Target, UDP-glycosyltransferase 73B4 from a flowering plant (possibly one domain of it): MASSQPHVVIFPYMAQGHTLPLLDLSKAFSGIGVKVTIITTPLNETSIQTYITKNHHIHLKVIPFPCVDDLPKGCENTSHLPSMDSLVPFLYATKGLQFHFQQVLQDMSNSDDEGLPLCVISDFFFGP

Starting design, a 64-residue minibinder: MLVLPFENTQIYVIRKSKKAIDLLKPILRQAVEELIKDLSPEEKEEARKNLAEFLKEIDEQADN

In silico complex, binder last:
């Protein structure tokens, strides 16, 4: 019989000041035995992994960051932006993450282990 | 600056059965109370107001 651990998904927006509150919430969930999957991107992975180290129930899922015109490569967080001229392209790129995130949820639903989370908690504004 | 949970945060309920909702709400409350346990009374009050809004949102999504 497979274990039925509660599971939540957390998807922090890649901006200074937004990430730490959701990472702290992830640690609180982990501390009470809830499985947490944090969705992130390649250039944000290392800092998040360092912050959540020693949290046994937190797992990272890395999704690709979209390539868009007018956004330099290597920009996957507002802290990576070379100037405010890149902010609008950055916001556009982060809207493109919805597609990859939806695929992650679909992959969880297709898992033999009943992988659907109870909820998703995010500071993205994924409109209707 | 301390950014409290749920100030700019959305919750999207995925599993909407009564059993799943009855599991989600207590674990969310427990996690938030652990998160805020060392904060000032004013910060705890604000966080608890945000939690109440999230619990209401969970109920609303479960009913749809």
């Amino acid at each position: 019989m497979a274990s039925s651990q509660p599971h939540v998904v957390i998807f922090p927006y890649m901006a200074q000041g937004h990430t730490l509150p959701l990472l702290d919430l992830s640690k609180a969930f982990s501390g009470i035995g809830v499985k947490v999957t944090i969705i992130t991107t390649p250039l944000n992975e290392t800092s998040i992994q360092t912050y959540i180290t020693k949290n046994h129930h937190i797992h990272l899922k890395v999704i690709p960051f979209p390539c868009v015109d007018d956004l330099p490569k290597g920009c996957e967080n507002t802290s990576h932006l070379p100037s405010m001229d890149s902010l609008v392209p950055f916001l556009y790129a982060t809207k493109g993450l919805q597609f990859h995130f939806q695929q992650v949820l679909q992959d969880m639903s297709n898992s033999d282990d009943e992988g659907l989370p109870l909820c998703v908690i995010s500071d993205f504004f994924f409109g209707p | 600056m301390l950014v409290l949970p749920f100030e700019n945060t959305q919750i999207y309920v995925i599993r909407k059965s009564k059993k799943a909702i009855d599991l989600l709400k207590p674990i969310l409350r427990q996690a938030v109370e652990e998160l805020i346990k060392d904060l000032s009374p004013e910060e705890k009050e604000e966080a608890r107001k945000n939690l109440a809004e999230f619990l209401k949102e969970i109920d609303e999504q479960a009913d749809n």

The binder starts with its strand and the following loop, residues 10 to 15, paired backbone to backbone with target L118, V120 and S122. Its first helix lies against a mostly nonpolar target surface that includes P6, L25, A28, F29, I32 and V34.

All structures and binding changes here are computed from modelled interfaces, not measured. Each round edits the binder and compares it with the incumbent, the best design so far.

## Round 1: loops and helix

Binder L4 and F6 have no steady target contact, I14 lies along target L116 to V120, and I27 touches target P6 and V34. Do L4N, F6H, I14L and I27L together impair binding?

Result: No, predicted binding improves, and this design becomes the incumbent. H6 reaches target H18, while N4 stays free and L27 keeps the same partners. L14 retains the backbone hydrogen bond to target L118 but no longer packs against it. No single edit can take the credit.

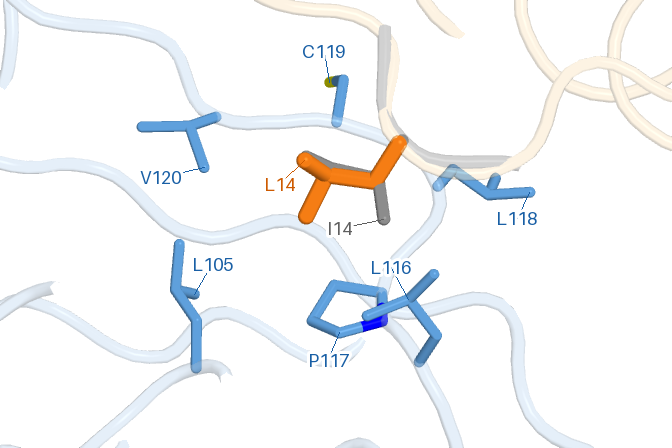
I14L beside target L116 to V120, with the old side chain gray, the new one orange and target residues blue. In every panel, a dashed line is a polar contact in that particular model; the text follows the consensus of the predictions, so the two can differ.

## Round 2: position 35

Binder L35, in the helix, rests on target D24 and L25. Assume L35I is introduced. Is binding predicted to drop?

Result: No, it is predicted to stay about level, so the incumbent stands. I35 keeps both partners and adds target A28. This spot seems to accept either nonpolar shape.

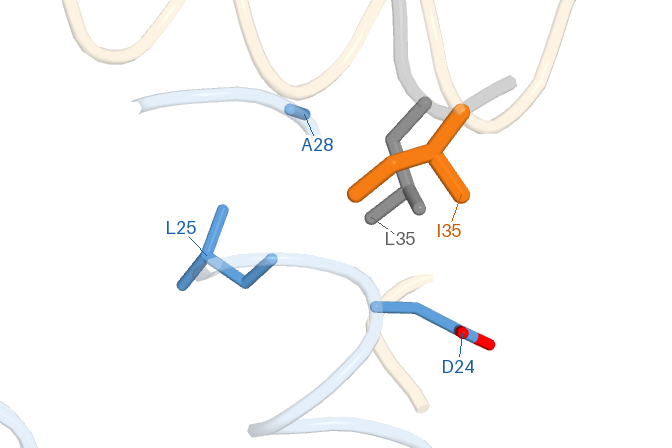
L35I with target D24, L25 and A28.

## Round 3: position 12

Binder Y12 pairs its backbone with target V120 and packs against V120 and F126. Would Y12R be a gain or a loss?

Result: A predicted gain, and R12 joins the incumbent. The backbone bond survives, the packing goes, and binder H6 gains a hydrogen bond to target H18. The aromatic ring appears dispensable, but arginine's own contacts do not explain the improvement.

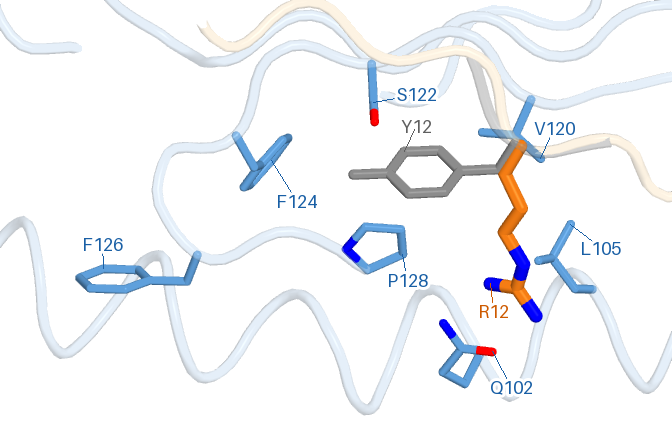
Y12R near target V120, S122, F124 and F126.

## Round 4: position 35 again

In the new incumbent, binder L35 touches target D24, L25 and A28. Does L35I impair binding here?

Result: No, predicted binding is left essentially intact, and L35 stays. I35 gives up target D24 but holds L25 and A28, suggesting that the nonpolar contacts suffice.

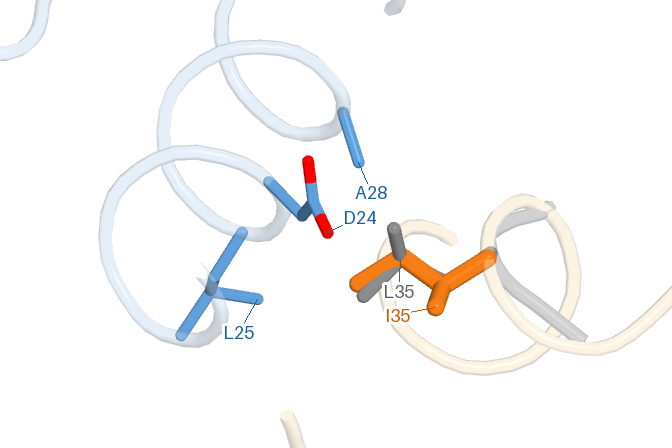
L35I beside target D24, L25 and A28.

## Round 5: positions 6, 11, 13 and 14

Binder H6 bonds to target H18, I11 packs against target C119 and I121, V13 grazes target L118 and C119, and L14 sits among target L116, P117, C119 and V120. Assume H6Y, I11L, V13L and L14Y are introduced. Is binding predicted to drop?

Result: Yes, it is predicted to drop sharply, and the edits are discarded. The binder shifts, losing its backbone bonds to target L118, V120 and S122. Y6 loses contact, L11 keeps only target I121, L13 meets C119, and Y14 lies against F101 and V120. Disrupted strand pairing is the likely cause, though no edit is isolated.

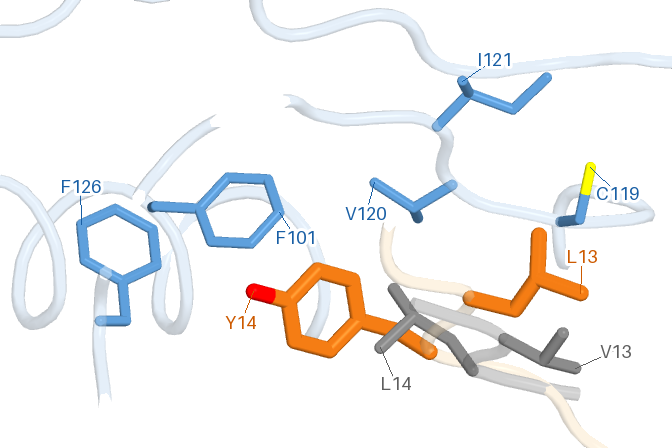
L14Y and V13L near target F101, C119 and V120, with the old binder laid onto the new pose.

## Round 6: position 10

Binder Q10 makes a backbone hydrogen bond with target S122. Would Q10R be a gain or a loss?

Result: A large predicted loss, so Q10 stays. The pose shifts, and R10 packs against target F125 without the S122 bond. The binder's hold on target H18 also goes. Arginine may unsettle this end of the strand pairing.

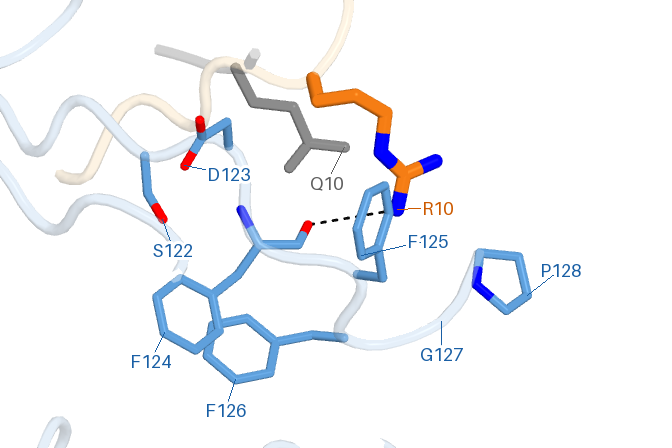
Q10R beside target S122 to P128.

## Round 7: position 28

Binder L28, in the helix, packs against target F29. Does L28F impair binding?

Result: No, predicted binding is about unchanged, and the incumbent stands. F28 touches target I121 as well as F29. There seems to be room for a ring, but no clear reward for one.

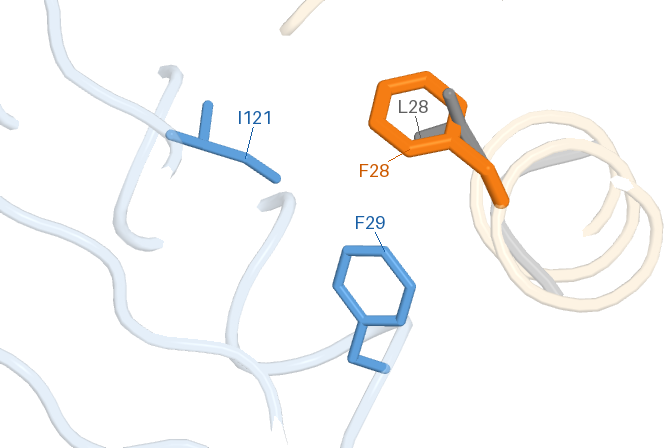
L28F with target F29 and I121.

## Round 8: position 8

Binder N8, in the loop before the strand, rests on target F125. Assume N8G is introduced. Is binding predicted to drop?

Result: No, it is predicted to hold about level, and N8 stays. G8 only brushes target S122 to F124, and binder H6 lets go of target H18. Neither loop contact appears essential.

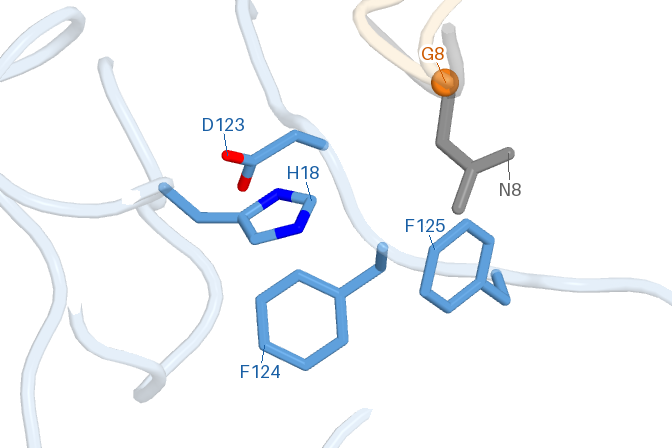
N8G near target H18, D123, F124 and F125.

## Round 9: positions 2, 10, 14 and 27

Binder L2 grazes target L25, Q10 pairs with target S122, L14 lies along target L116 to V120, and L27 touches target P6 and V34. Would L2M, Q10Y, L14I and L27I together be a gain or a loss?

Result: A predicted loss, and none is kept. M2 has no steady partner. Y10 keeps its backbone bond and packs against target D123 to F125, I14 adds packing on target L118, and I27 adds target F29. Binder N8 and L28 lose their packing, but the contacts do not clearly explain the decline.

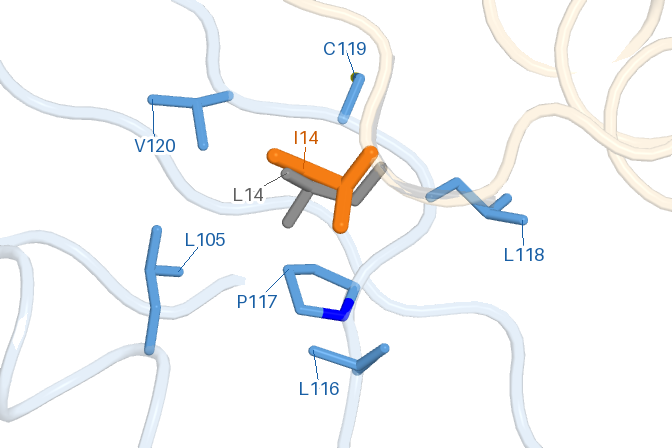
L14I beside target L105 and L116 to V120.

## Round 10: positions 14, 15, 24 and 28

Binder L14 and R15 both cover target L116 and P117 and bond to the L118 backbone. Binder L24 touches target L118 and C119, and L28 touches target F29. Do L14T, R15K, L24I and L28Y impair binding?

Result: Yes, predicted binding is badly impaired, and the incumbent stands. T14 gains hydrogen bonds to the target backbone but stops packing on P117 and V120. K15 keeps only target L116. I24 holds its partners, and Y28 adds target I121. Thinner coverage of this nonpolar stretch may be responsible, though the edits cannot be separated.

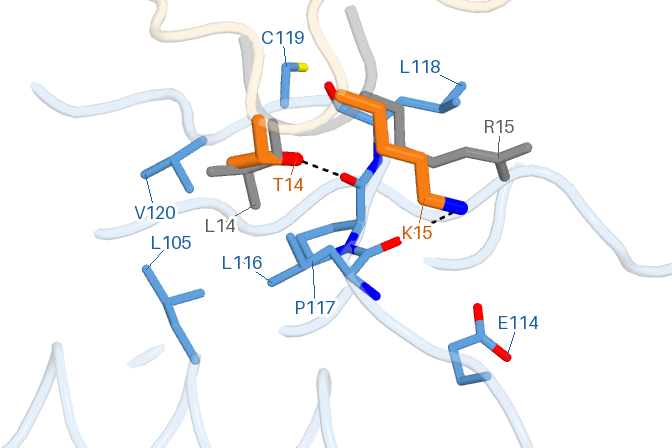
L14T and R15K near target E114 and L116 to V120.

## Round 11: position 14

Binder L14 packs against target L116, P117, C119 and V120 and bonds to the L118 backbone. Assume L14I is introduced alone. Is binding predicted to drop?

Result: Yes, it is predicted to drop steeply, so L14 stays. I14 touches only target V120, and its backbone bond moves there, suggesting a slipped strand. Isoleucine holds the usual position in the starting design and round 9, so any difficulty with its branching probably depends on the surrounding sequence.

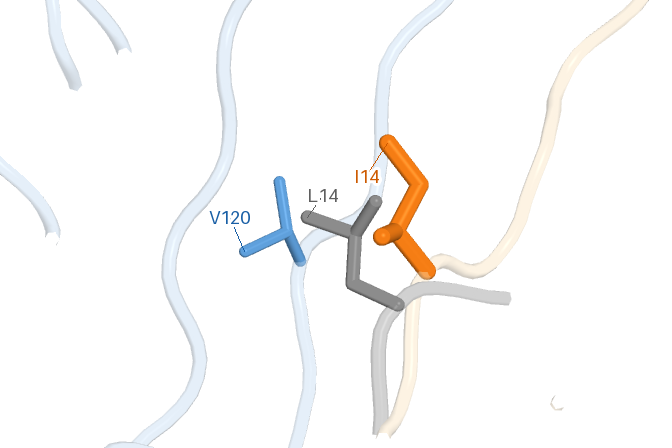
L14I beside target V120, with the old binder laid onto the new pose.

## Round 12: positions 8, 13, 14 and 31

Binder N8 rests on target F125, V13 grazes target L118 and C119, L14 lies along target L116 to V120, and A31 sits against target A28 and F29. Would N8Q, V13A, L14V and A31R be a gain or a loss?

Result: A large predicted loss, and all are dropped. The binder cannot be placed reliably, so there are no new contacts to read. Smaller side chains at 13 and 14, or a bulky charge in alanine's place, could contribute, but this is conjecture.

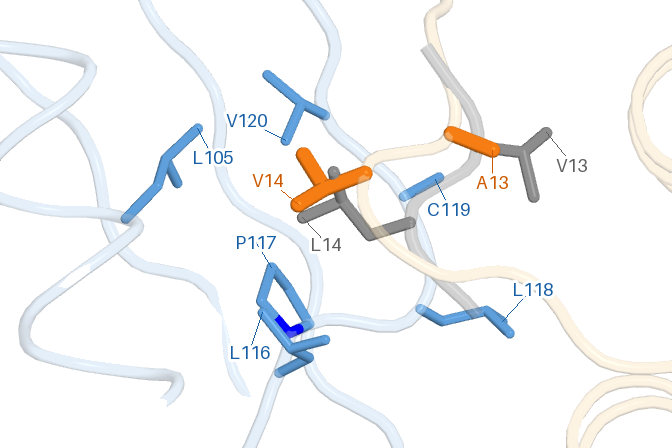
L14V and V13A with target L105 and L116 to V120.

## Round 13: positions 1, 10, 12 and 15

Binder M1 brushes target P21 and D24. Binder Q10, R12 and R15 pair with target S122, V120 and L118 respectively, and R15 also covers target L116 to L118. Do M1N, Q10K, R12V and R15Q impair binding?

Result: No, predicted binding stays much the same, and the incumbent stands. N1 is free and the target H18 contact disappears, but K10, V12 and Q15 preserve the backbone pairing. Q15 also bonds to the backbone of target L116. Different side chains seem acceptable when the strand stays aligned.

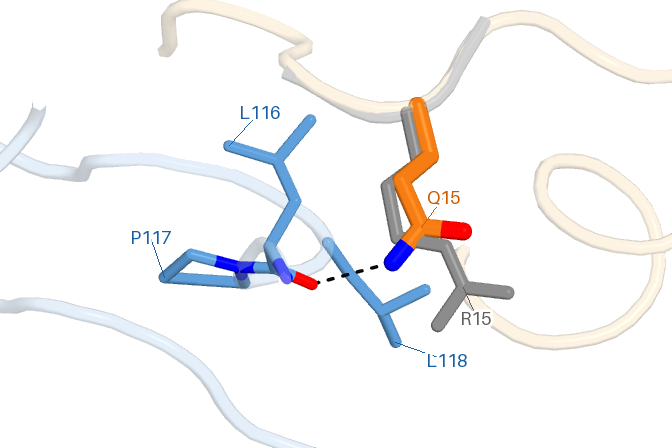
R15Q with target L116, P117 and L118.

## Round 14: positions 1, 10, 15 and 35

Binder M1 brushes target P21 and D24, Q10 and R15 pair with target S122 and L118, and L35 touches target D24, L25 and A28. Assume M1P, Q10R, R15Q and L35I are introduced. Is binding predicted to drop?

Result: Yes, it is predicted to drop, and none is kept. The pose shifts, and R10 loses the S122 bond. Q15 trades backbone pairing for a side-chain bond to target L118 and packs against C119. P1 is free, and I35 keeps its partners. Q10R is the likeliest cause, given round 6.

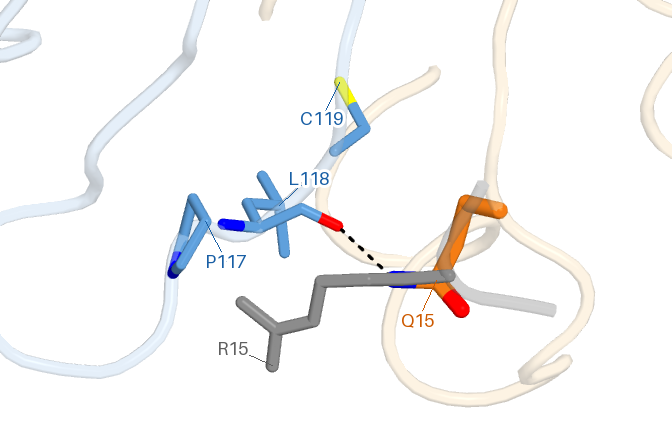
R15Q near target P117, L118 and C119, with the old binder laid onto the new pose.

## Round 15: position 12 again

Binder R12 makes a backbone hydrogen bond with target V120. Would R12K be a gain or a loss?

Result: A large predicted loss, so R12 stays. The strand slides by two residues: K12 pairs with target S122, and binder L14 takes over target V120. Positive charge alone seems not to explain arginine's advantage, since lysine shares it and valine is tolerated in round 13.

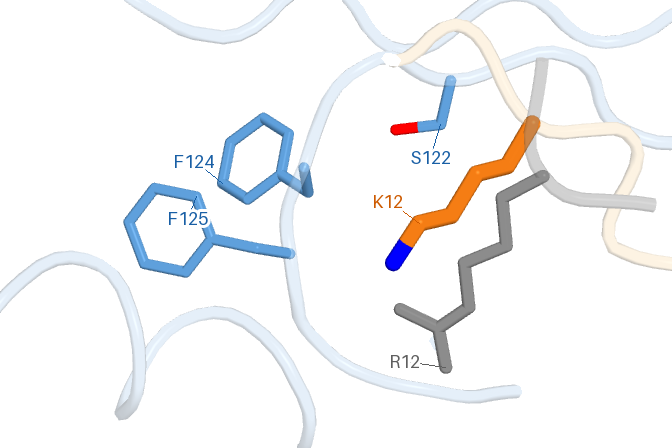
R12K near target S122, F124 and F125, with the old binder laid onto the new pose.

## Round 16: positions 11, 23, 30 and 35

Binder I11 packs against target C119 and I121. In the helix, L23 touches target P6 and L118, Q30 touches target I32, and L35 touches target D24, L25 and A28. Do I11L, L23A, Q30F and L35M impair binding?

Result: Yes, predicted binding is impaired, and the incumbent stands. L11 keeps only target C119, while A23 and M35 merely graze the target. F30 spreads over target A28, F29 and I32, but apparently cannot offset the nonpolar packing lost elsewhere.

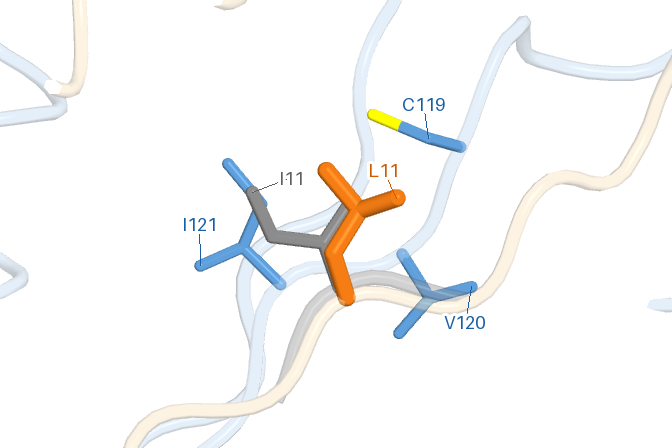
I11L with target C119, V120 and I121.

## Round 17: position 11

Binder I11 lies against target C119 and I121. Assume I11L is introduced alone. Is binding predicted to drop?

Result: Yes, it is predicted to fall a long way, so I11 stays. L11 moves to target L22, and the strand slides as in round 15. Isoleucine, which branches close to the backbone and favors strands, may fit better here: every leucine variant loses at least one of its partners.

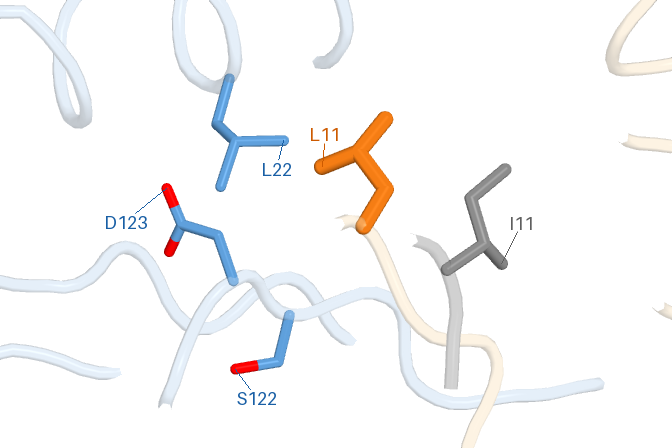
I11L near target L22, S122 and D123, with the old binder laid onto the new pose.

## Round 18: position 9

Binder T9, just before the strand, lightly touches target I121, S122 and D123. Would T9S be a gain or a loss?

Result: A large predicted loss, so T9 stays. S9 brushes target H18 and D123, and the strand slips, with binder R12 pairing to target S122 and L14 to target V120. Threonine's sparse contacts do not explain this, but its branching may steady the backbone entering the strand.

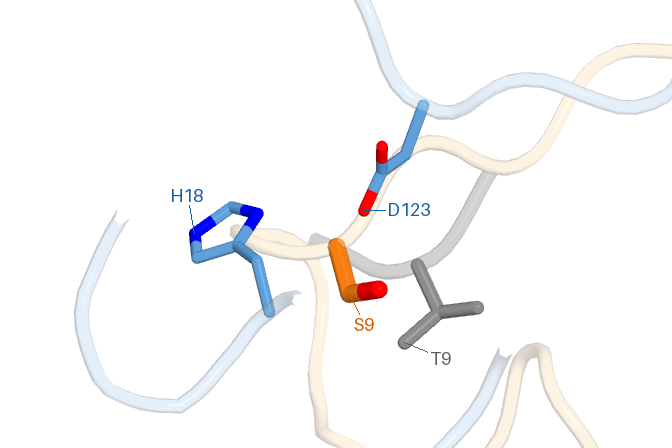
T9S near target H18 and D123, with the old binder laid onto the new pose.

## Round 19: positions 1, 2, 15 and 35

Binder M1 and L2 skim the target around P21 to L25, R15 covers target L116 to L118, and L35 touches target D24, L25 and A28. Do M1L, L2I, R15N and L35R impair binding?

Result: Yes, predicted binding is impaired, and none is kept. L1 and I2 have no steady partners. N15 keeps its backbone bond but packs only against target L116. R35 forms a salt bridge with target D24 while leaving L25 and A28. The new charge pair may not repay the lost packing.

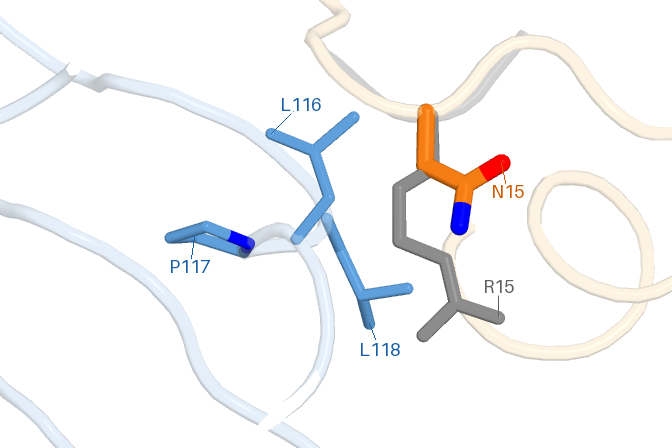
R15N with target L116, P117 and L118.

## The overall best design

The round 3 design finishes as the incumbent, carrying L4N, F6H, Y12R, I14L and I27L. Its interface is modelled with confidence, and its predicted binding is far better than the starting design's.

Final sequence: MLVNPHENTQIRVLRKSKKAIDLLKPLLRQAVEELIKDLSPEEKEEARKNLAEFLKEIDEQADN

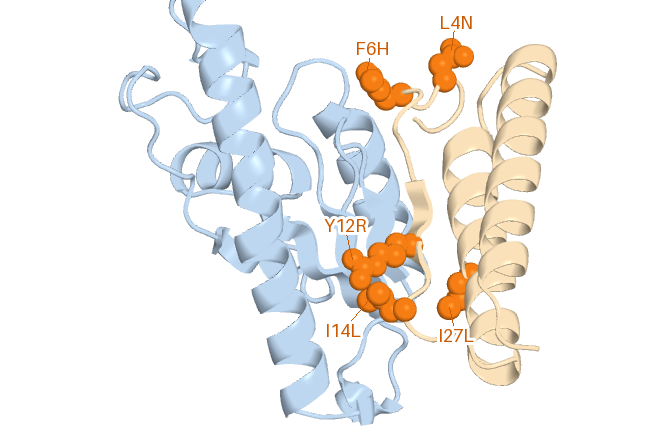
The final complex, with the target pale blue, the binder pale orange and the side chains that differ from the start as orange spheres.

## What this target wants

Above all, the predictions favor an aligned strand, with the backbone of binder position 10 paired to target S122, 12 to V120, and 14 and 15 to L118. They favor threonine at 9, isoleucine at 11 against target C119 and I121, and leucine at 14 among target L116, P117, C119 and V120. Glutamine at 10 and arginine at 12 and 15 serve well, although lysine, valine and glutamine respectively are tolerated together.

Along the binder helix, the predictions favor nonpolar coverage: leucines at 23, 24 and 27 over target P6, L118, C119 and V34, leucine or phenylalanine at 28 against target F29, and leucine or isoleucine at 35 against target L25 and A28. Alanine at 31 fits beside target A28 and F29, though it is never tested alone. The loop contacts at binder positions 6 and 8 appear optional.

The predictions argue against T9S, Q10R, I11L, R12K and L14I, each of which disturbs the strand pairing by itself, however mild the substitution looks. They also suggest, less firmly, avoiding trades of nonpolar packing for an extra hydrogen bond or salt bridge.